Mutating a minibinder against a putative lumazine-binding protein

The target was a putative lumazine-binding protein from Pseudomonadota, possibly one domain of it: MNEIQTIATAINGYFDLMYEADDSRFPDVFHEASLIHGLREGKLTAWSASEFRDVMRNRPSPASLKSPRDQEILSIEHTLPDLASAKVRVRIGQIGFLDHLTYHRVDGKWLVTSKAFHVAQIFPTGS

The starting binder had this sequence: VSRYRIVVLASAEALTDELIEAARERYLAAYGDEYELVSEEFFTDPRGRENVLFQFRRRDDDDD

Computed backbone of the complex, before any changes:
């Protein structure tokens, strides 16, 4: 598997984490030093990795709610051997997010080191 | 500006020809004016998930 396919595989693991919220998989996806920012309803959220992990622990996962799974990798840029970025869309419940993800290869693993998200779509109830 | 754009179609279920064709048409409509589709790479990741990786290359402006 080439390096772009390896990065895509890491992003698929990110999607699994967002859908299933399996807490044991969080450190396989996010570096502990990662930072998460997002804009929702005009307010900027700023979380450490541990704060975002707590947010995920304290909400029902999309999988537990049998939410539709809807996700896509829109772009991957592998710019240096240990640096990449991705743009993705991901559905969490009734909200479609657009995420900008920064990846670093740390000790042979591609880990998210920065996530910036924004609401991109609201799905109607029952869809 | 990157010379390449990588778009990946992945599914929790098996990818059908219909899904792949629909995605290809969507990506060509979205990116095809600026980029040329240069490859489609199929791979199964270590978790058994099927993927199609669409590689687009920015069209030259004749100075290459």
């Amino acid at each position: 598997m080439n390096e772009i396919q390896t990065i895509a595989t890491a992003i698929n693991g990110y999607f699994d984490l967002m859908y299933e919220a399996d807490d044991s998989r969080f450190p396989d996806v996010f570096h502990e030093a990662s930072l998460i920012h997002g804009l929702r309803e005009g307010k900027l959220t700023a979380w450490s990795a541990s704060e975002f992990r707590d947010v995920m622990r304290n909400r029902p996962s999309p999988a537990s709610l049998k939410s539709p799974r809807d996700q896509e990798i829109l772009s991957i840029e592998h710019t240096l051997p240990d640096l990449a970025s991705a743009k993705v869309r991901v559905r969490i419940g009734q909200i479609g997010f657009l995420d900008h993800l920064t990846y670093h290869r740390v000790d042979g693993k591609w880990l998210v080191t920065s996530k910036a998200f924004h609401v991109a779509q609201i799905f109607p109830t029952g869809s | 500006v990157s010379r390449y754009r990588i778009v990946v179609l992945a599914s929790a279920e098996a990818l059908t020809d219909e899904l792949i064709e629909a995605a290809r048409e969507r990506y060509l409509a979205a990116y095809g004016d600026e980029y040329e589709l240069v490859s489609e790479e199929f791979f199964t990741d270590p978790r058994g998930r099927e993927n199609v990786l669409f590689q687009f290359r920015r069209r030259d402006d004749d100075d290459d």

All structures and effects described here were predicted by a model, not measured, and real binding may differ.

The first step changed the binder's Val7 to Pro and Ala30 to Arg. Predicted affinity decreased. Residue 7, in a loop, moved from the target's Leu74 to its Ile4 and Ile76, while Arg30, in the binder's helix, formed a salt bridge with target Glu72. The binder shifted, and its Ile6 lost a backbone hydrogen bond to target Ile76, which may have outweighed the new bridge. Neither mutation was kept.

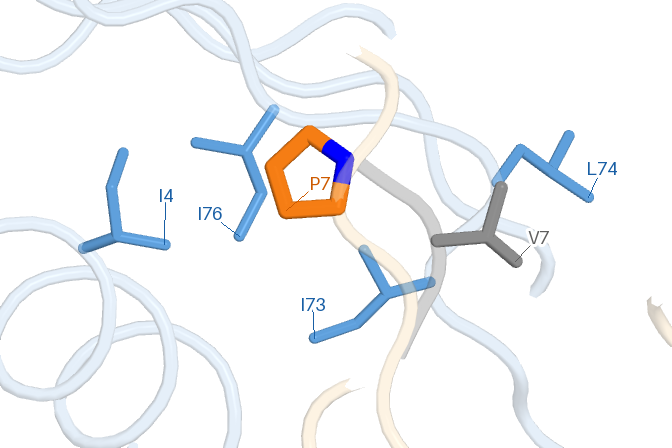
Val7 to Pro near target Ile4, Ile73, Leu74 and Ile76, with the old side chain gray, the new one orange and the target's residues blue. Dashes in these pictures mark polar contacts in a single prediction; the discussion ignores those that don't recur across predictions.

The second step changed Ala30 to Arg, Arg47 to Lys and Leu53 to Ile, and gave a better predicted binder. Lys47 preserved a salt bridge to target Asp16 without arginine's close approach to the similarly charged target Arg25. Ile53, on the binder's third strand, added target Gln5 to an existing contact with Ile4. Arg30 only grazed target Glu72 and Leu74, although later models showed the Glu72 salt bridge. No single mutation could be credited, and all three entered the best design so far.

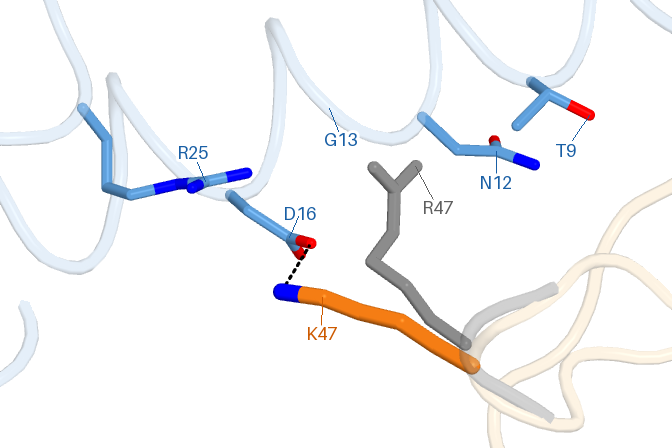
Arg47 to Lys, with target Asn12, Asp16 and Arg25.

Next, binder Arg49 was changed to Lys, which was predicted to be harmless. Both side chains lay against target Asn12 and paired with Asp16, suggesting that either positive residue would serve, although binder Lys47 lost its own bridge to Asp16. Arg49 was retained.

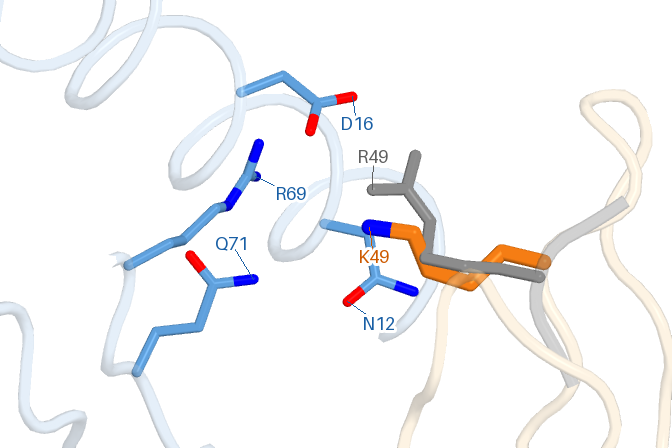
Arg49 to Lys, with target Asn12, Asp16 and Arg69.

The fourth step combined Glu25 to Arg, Tyr27 to Phe and Asn51 to Trp in the binder. The predicted loss was large, and the model could not place the binder reliably. Glu25 had made no lasting contact and Tyr27 had only brushed target Glu72, but Asn51 had hydrogen-bonded to target Asn12. Replacing that small amide with a bulky ring was a plausible, unproven cause, and the set was discarded.

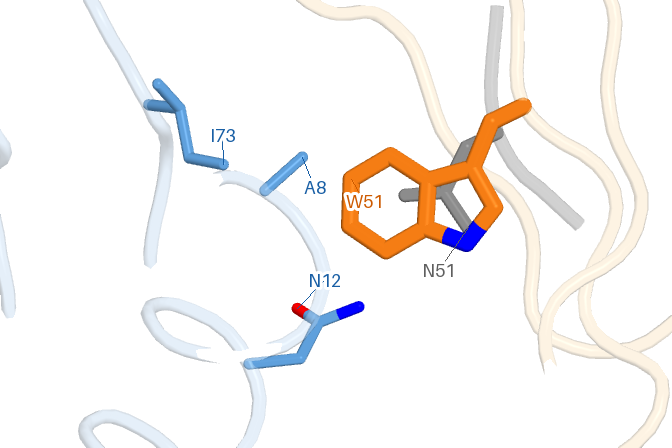
Asn51 to Trp, with target Ala8, Asn12 and Ile73.

Changing binder Phe43 to Trp and Asn51 to Ser was predicted to be very harmful, again leaving the complex uncertain. Phe43, on the second strand, had rested against target Met1, Gln5 and Ala8. Tryptophan may have been too large there, or serine too short to reach target Asn12. Both were dropped.

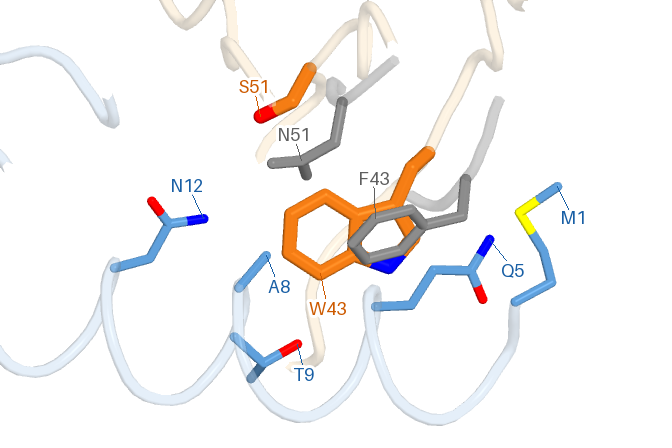
Phe43 to Trp and Asn51 to Ser, with target Met1, Gln5, Ala8 and Asn12.

In the sixth step, binder Val8 became Ile, and predicted affinity decreased sharply. Valine, on the first strand, had touched target Ala8, Ile73 and Ile76, whereas isoleucine touched only the first two. That one extra carbon cost so much suggested a tight fit between the target's helix and strand. Val8 stayed.

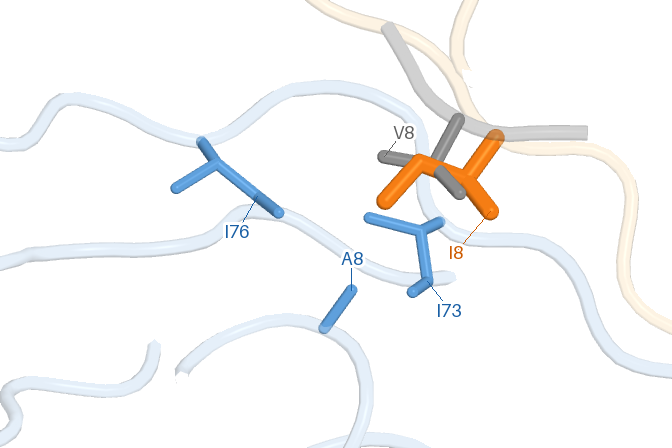
Val8 to Ile, with target Ala8, Ile73 and Ile76.

Further along that strand, binder Ala10 was changed to Ser. Predicted affinity increased. Alanine had scarcely reached target Asn12, but serine's hydroxyl formed a hydrogen bond with it, probably supplying a polar partner with little added bulk. Ser10 joined the best design so far.

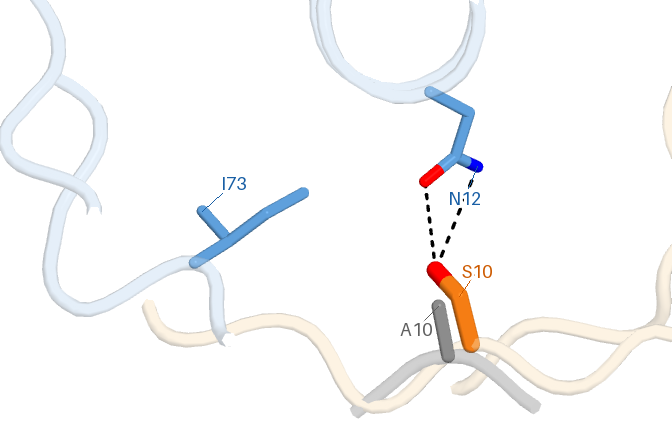
Ala10 to Ser, with target Asn12 and Ile73.

The eighth step changed Ser10 to Asn, Asn51 to Gln and Ile53 to Leu, producing a much poorer predicted binder. Both new amides still hydrogen-bonded to target Asn12, and Asn10 also met target Phe15 and Ile73. However, Leu53 lost target Gln5, and binder Asp45, Pro46 and Arg49 lost packing against target Thr9, Met1 and Asn12, respectively. The longer polar side chains may have kept their bonds at the expense of the surrounding fit. None was adopted.

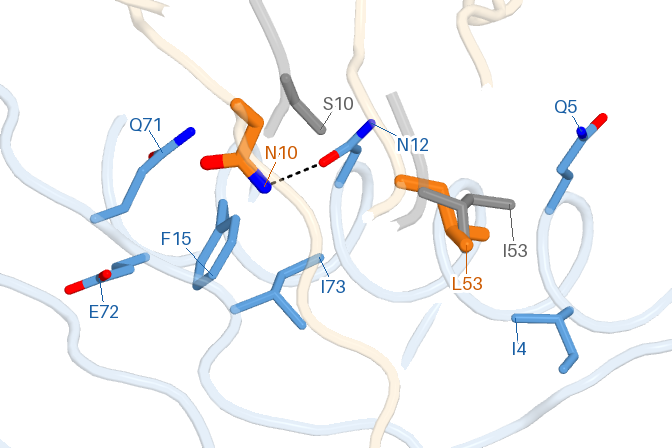
Ser10 to Asn and Ile53 to Leu, with target Ile4, Gln5, Asn12, Phe15 and Ile73.

With Ile6 to Ser, Glu41 to Arg and Pro46 to Ile, the binder was predicted to bind far worse. Ser6 kept the backbone bond to target Ile76 but lost hydrophobic contact with Ile4 and Ile76. Arg41 gave up glutamate's hydrogen bonds to target Asn2 and Gln5, and Ile46 no longer met target Met1. Any of these losses could have mattered, and all three mutations were rejected.

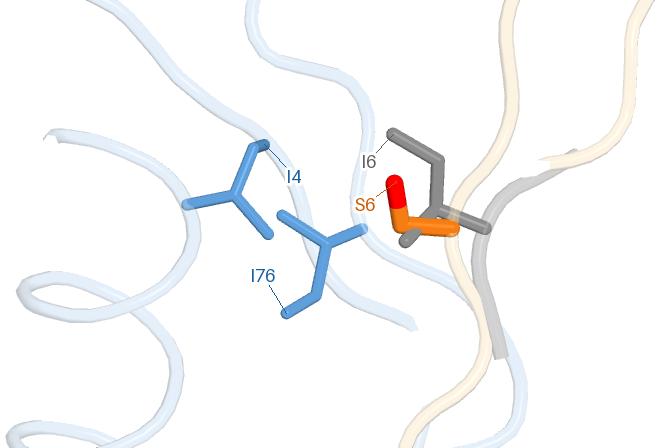
Ile6 to Ser, with target Ile4 and Ile76.

The tenth step, Val8 to Phe and Arg30 to Leu, brought a large predicted loss. Phe8 only skimmed target Ile73 and Leu74, consistent with too little room for anything larger than valine. Uncharged Leu30 could not pair with target Glu72. Hydrogen bonds from binder Ile6 to target Ile76 and from binder Ser10 to target Asn12 also vanished. The best design so far was unchanged.

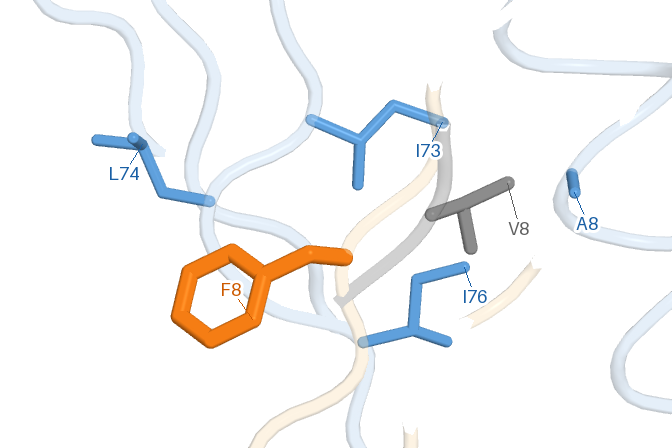
Val8 to Phe, with target Ala8, Ile73, Leu74 and Ile76.

The binder's Val7 was then changed to Pro and Ala14 to Pro, a pair predicted to be helpful. Pro7 touched the target lightly and Pro14 made no stable contact, but hydrogen bonds appeared from binder Ile6 to target Ser75, between the backbones of binder Val8 and target Ile73, and from binder Tyr31 to the backbone of target Leu74. Proline restricts the backbone and may have held these loops in a suitable shape. Since Pro7 had also featured in the first step's predicted loss, its effect might depend on the other residues present. Both prolines were carried forward.

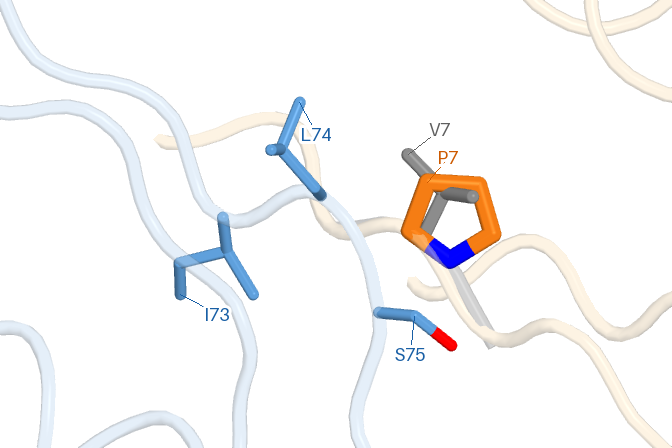
Val7 to Pro, with target Ile73, Leu74 and Ser75.

The twelfth step changed Ile6 to Phe, Tyr31 to Thr and Pro46 to Glu. Predicted affinity decreased. Phe6 still lay against target Ile4 and Ile76 but lost the bond to Ser75. The shorter Thr31 did not reach target Leu74, and Glu46 left target Met1. A new salt bridge between binder Arg5 and target Glu77 apparently did not compensate, and the mutations were set aside.

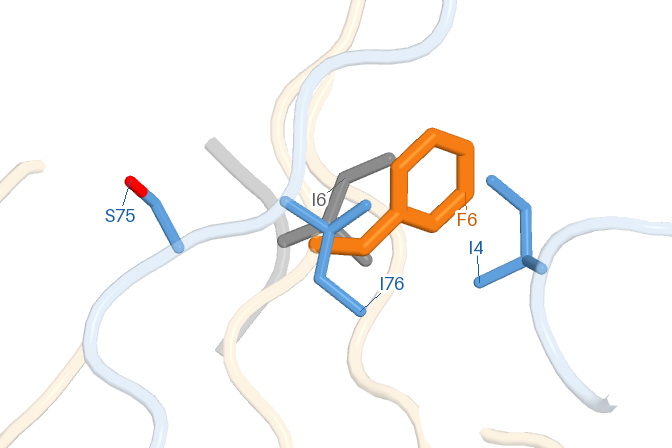
Ile6 to Phe, with target Ile4, Ser75 and Ile76.

Changing binder Ser2 to Ala and Phe43 to Tyr left predicted affinity about the same. Ala2 lost a hydrogen bond to target Glu77. Tyr43 gave up target Ala8, remained against Met1 and Gln5, and hydrogen-bonded to Thr9 and the Gln5 backbone. These effects may have cancelled, or each may have been small. Neither mutation was kept.

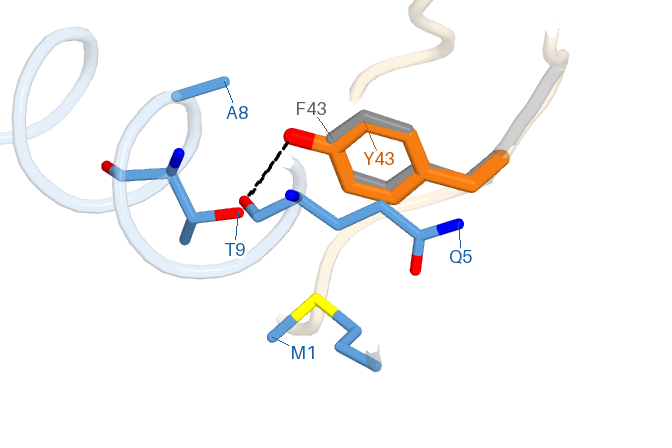
Phe43 to Tyr, with target Met1, Gln5, Ala8 and Thr9.

The fourteenth step introduced Arg30 to His, Pro46 to Met and Asn51 to Gln, and the design was predicted to bind much worse. Histidine, shorter and mostly uncharged, lost the bridge to target Glu72, and Met46 lost target Met1. Neither Gln51 nor the binder's Ser10 hydrogen-bonded to target Asn12. With several regions weakened together, the cause could not be isolated, and the set was dropped.

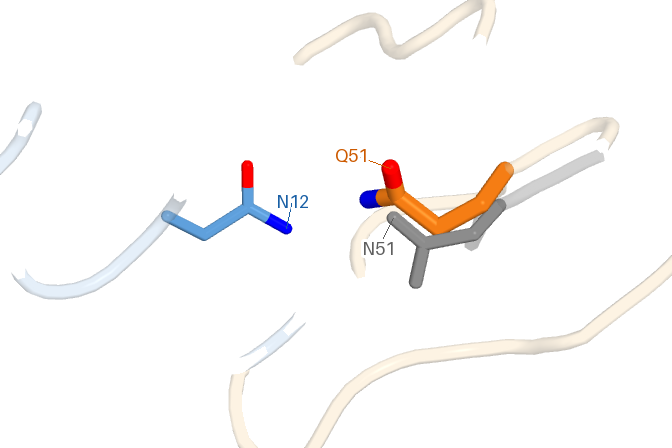
Asn51 to Gln, with target Asn12.

The mutations Gln55 to Thr, Asp62 to Ala and Asp64 to Asn were predicted to be harmless. These positions, on the binder's third strand and tail, had no persistent target contact before or after, which probably explained the result. The original residues remained.

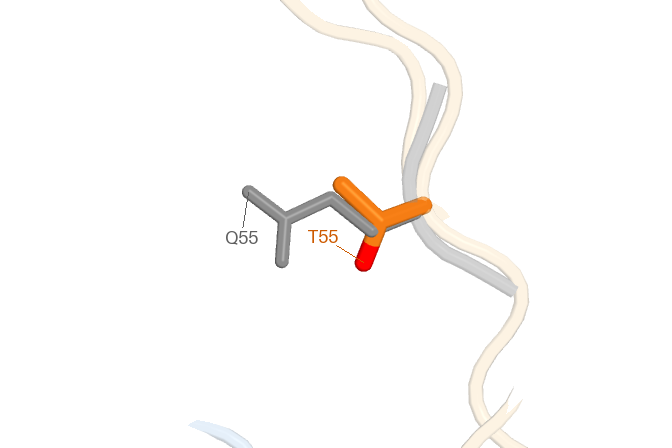
Gln55 to Thr, with no target residue near enough to be drawn.

When binder Pro7 became Leu and Ser10 became Gln, predicted affinity decreased greatly. Leu7 settled against target Leu74, but the bonds from binder Ile6 to target Ser75 and from binder Tyr31 to target Leu74 disappeared. Gln10 still touched target Asn12 but hydrogen-bonded to Gln71 instead, as though too long for serine's role. Both were rejected.

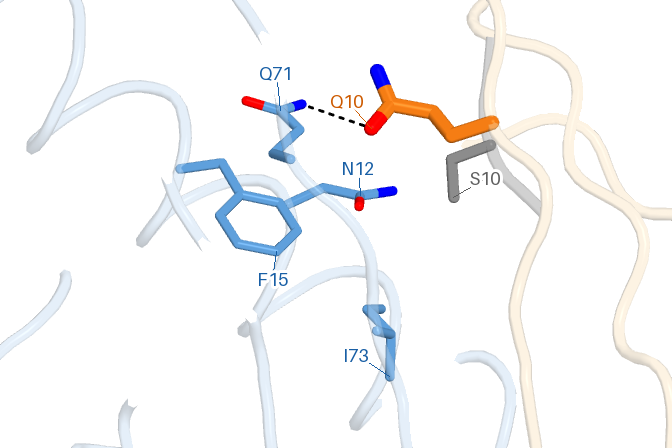
Ser10 to Gln, with target Asn12, Phe15, Gln71 and Ile73.

Changing Glu21 to Ala in the binder's helix made little predicted difference. Neither side chain engaged the target consistently, and the mutation was not kept.

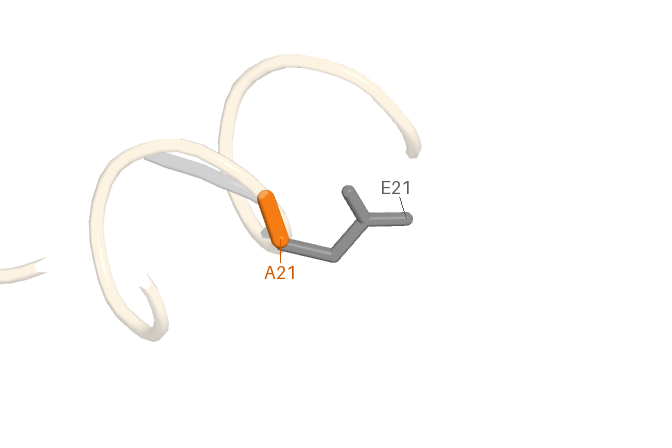
Glu21 to Ala, with no target residue near enough to be drawn.

The best design overall came from the eleventh step. It carried Pro7, Ser10, Pro14, Arg30, Lys47 and Ile53, had a confidently modelled interface, and was predicted to bind far better than the starting design.

Its sequence was: VSRYRIPVLSSAEPLTDELIEAARERYLARYGDEYELVSEEFFTDPKGRENVIFQFRRRDDDDD

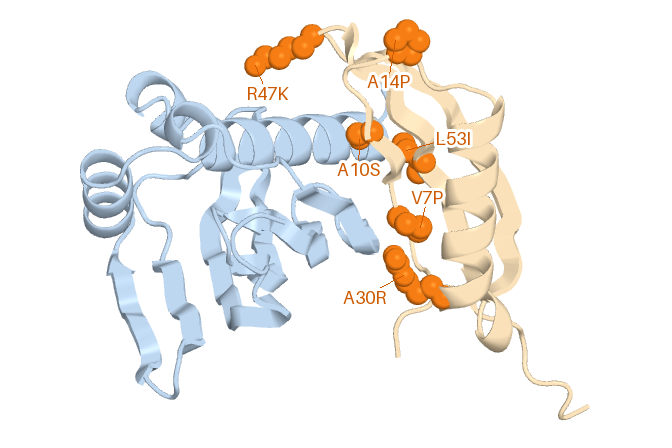
The final complex, with the target pale blue, the binder pale orange and side chains that differ from the start as orange spheres.

Along the target's strand from Glu72 to Glu77, the predictions favored backbone pairing through binder residues 6 and 8, with a hydrophobic isoleucine at 6 and a compact valine at 8. Nearby, they favored arginines at binder positions 26 and 30 facing target Glu72, Tyr31 reaching the target's backbone, and the prolines at 7 and 14, taken together.

Along the target's first helix and the residues leading into it, they favored short polar binder side chains, Ser10 and Asn51, around target Asn12, and positive ones at 47 and 49 for target Asp16. Binder Glu41, Phe or Tyr at 43, Pro46 and Ile53 covered the stretch from target Met1 to Ala8. The predictions argued against enlarging binder residue 8. Less certainly, because the mutations came in groups, they also argued against lengthening residue 10, replacing Asn51 or Pro46, removing the charge at 30, or making residue 6 polar.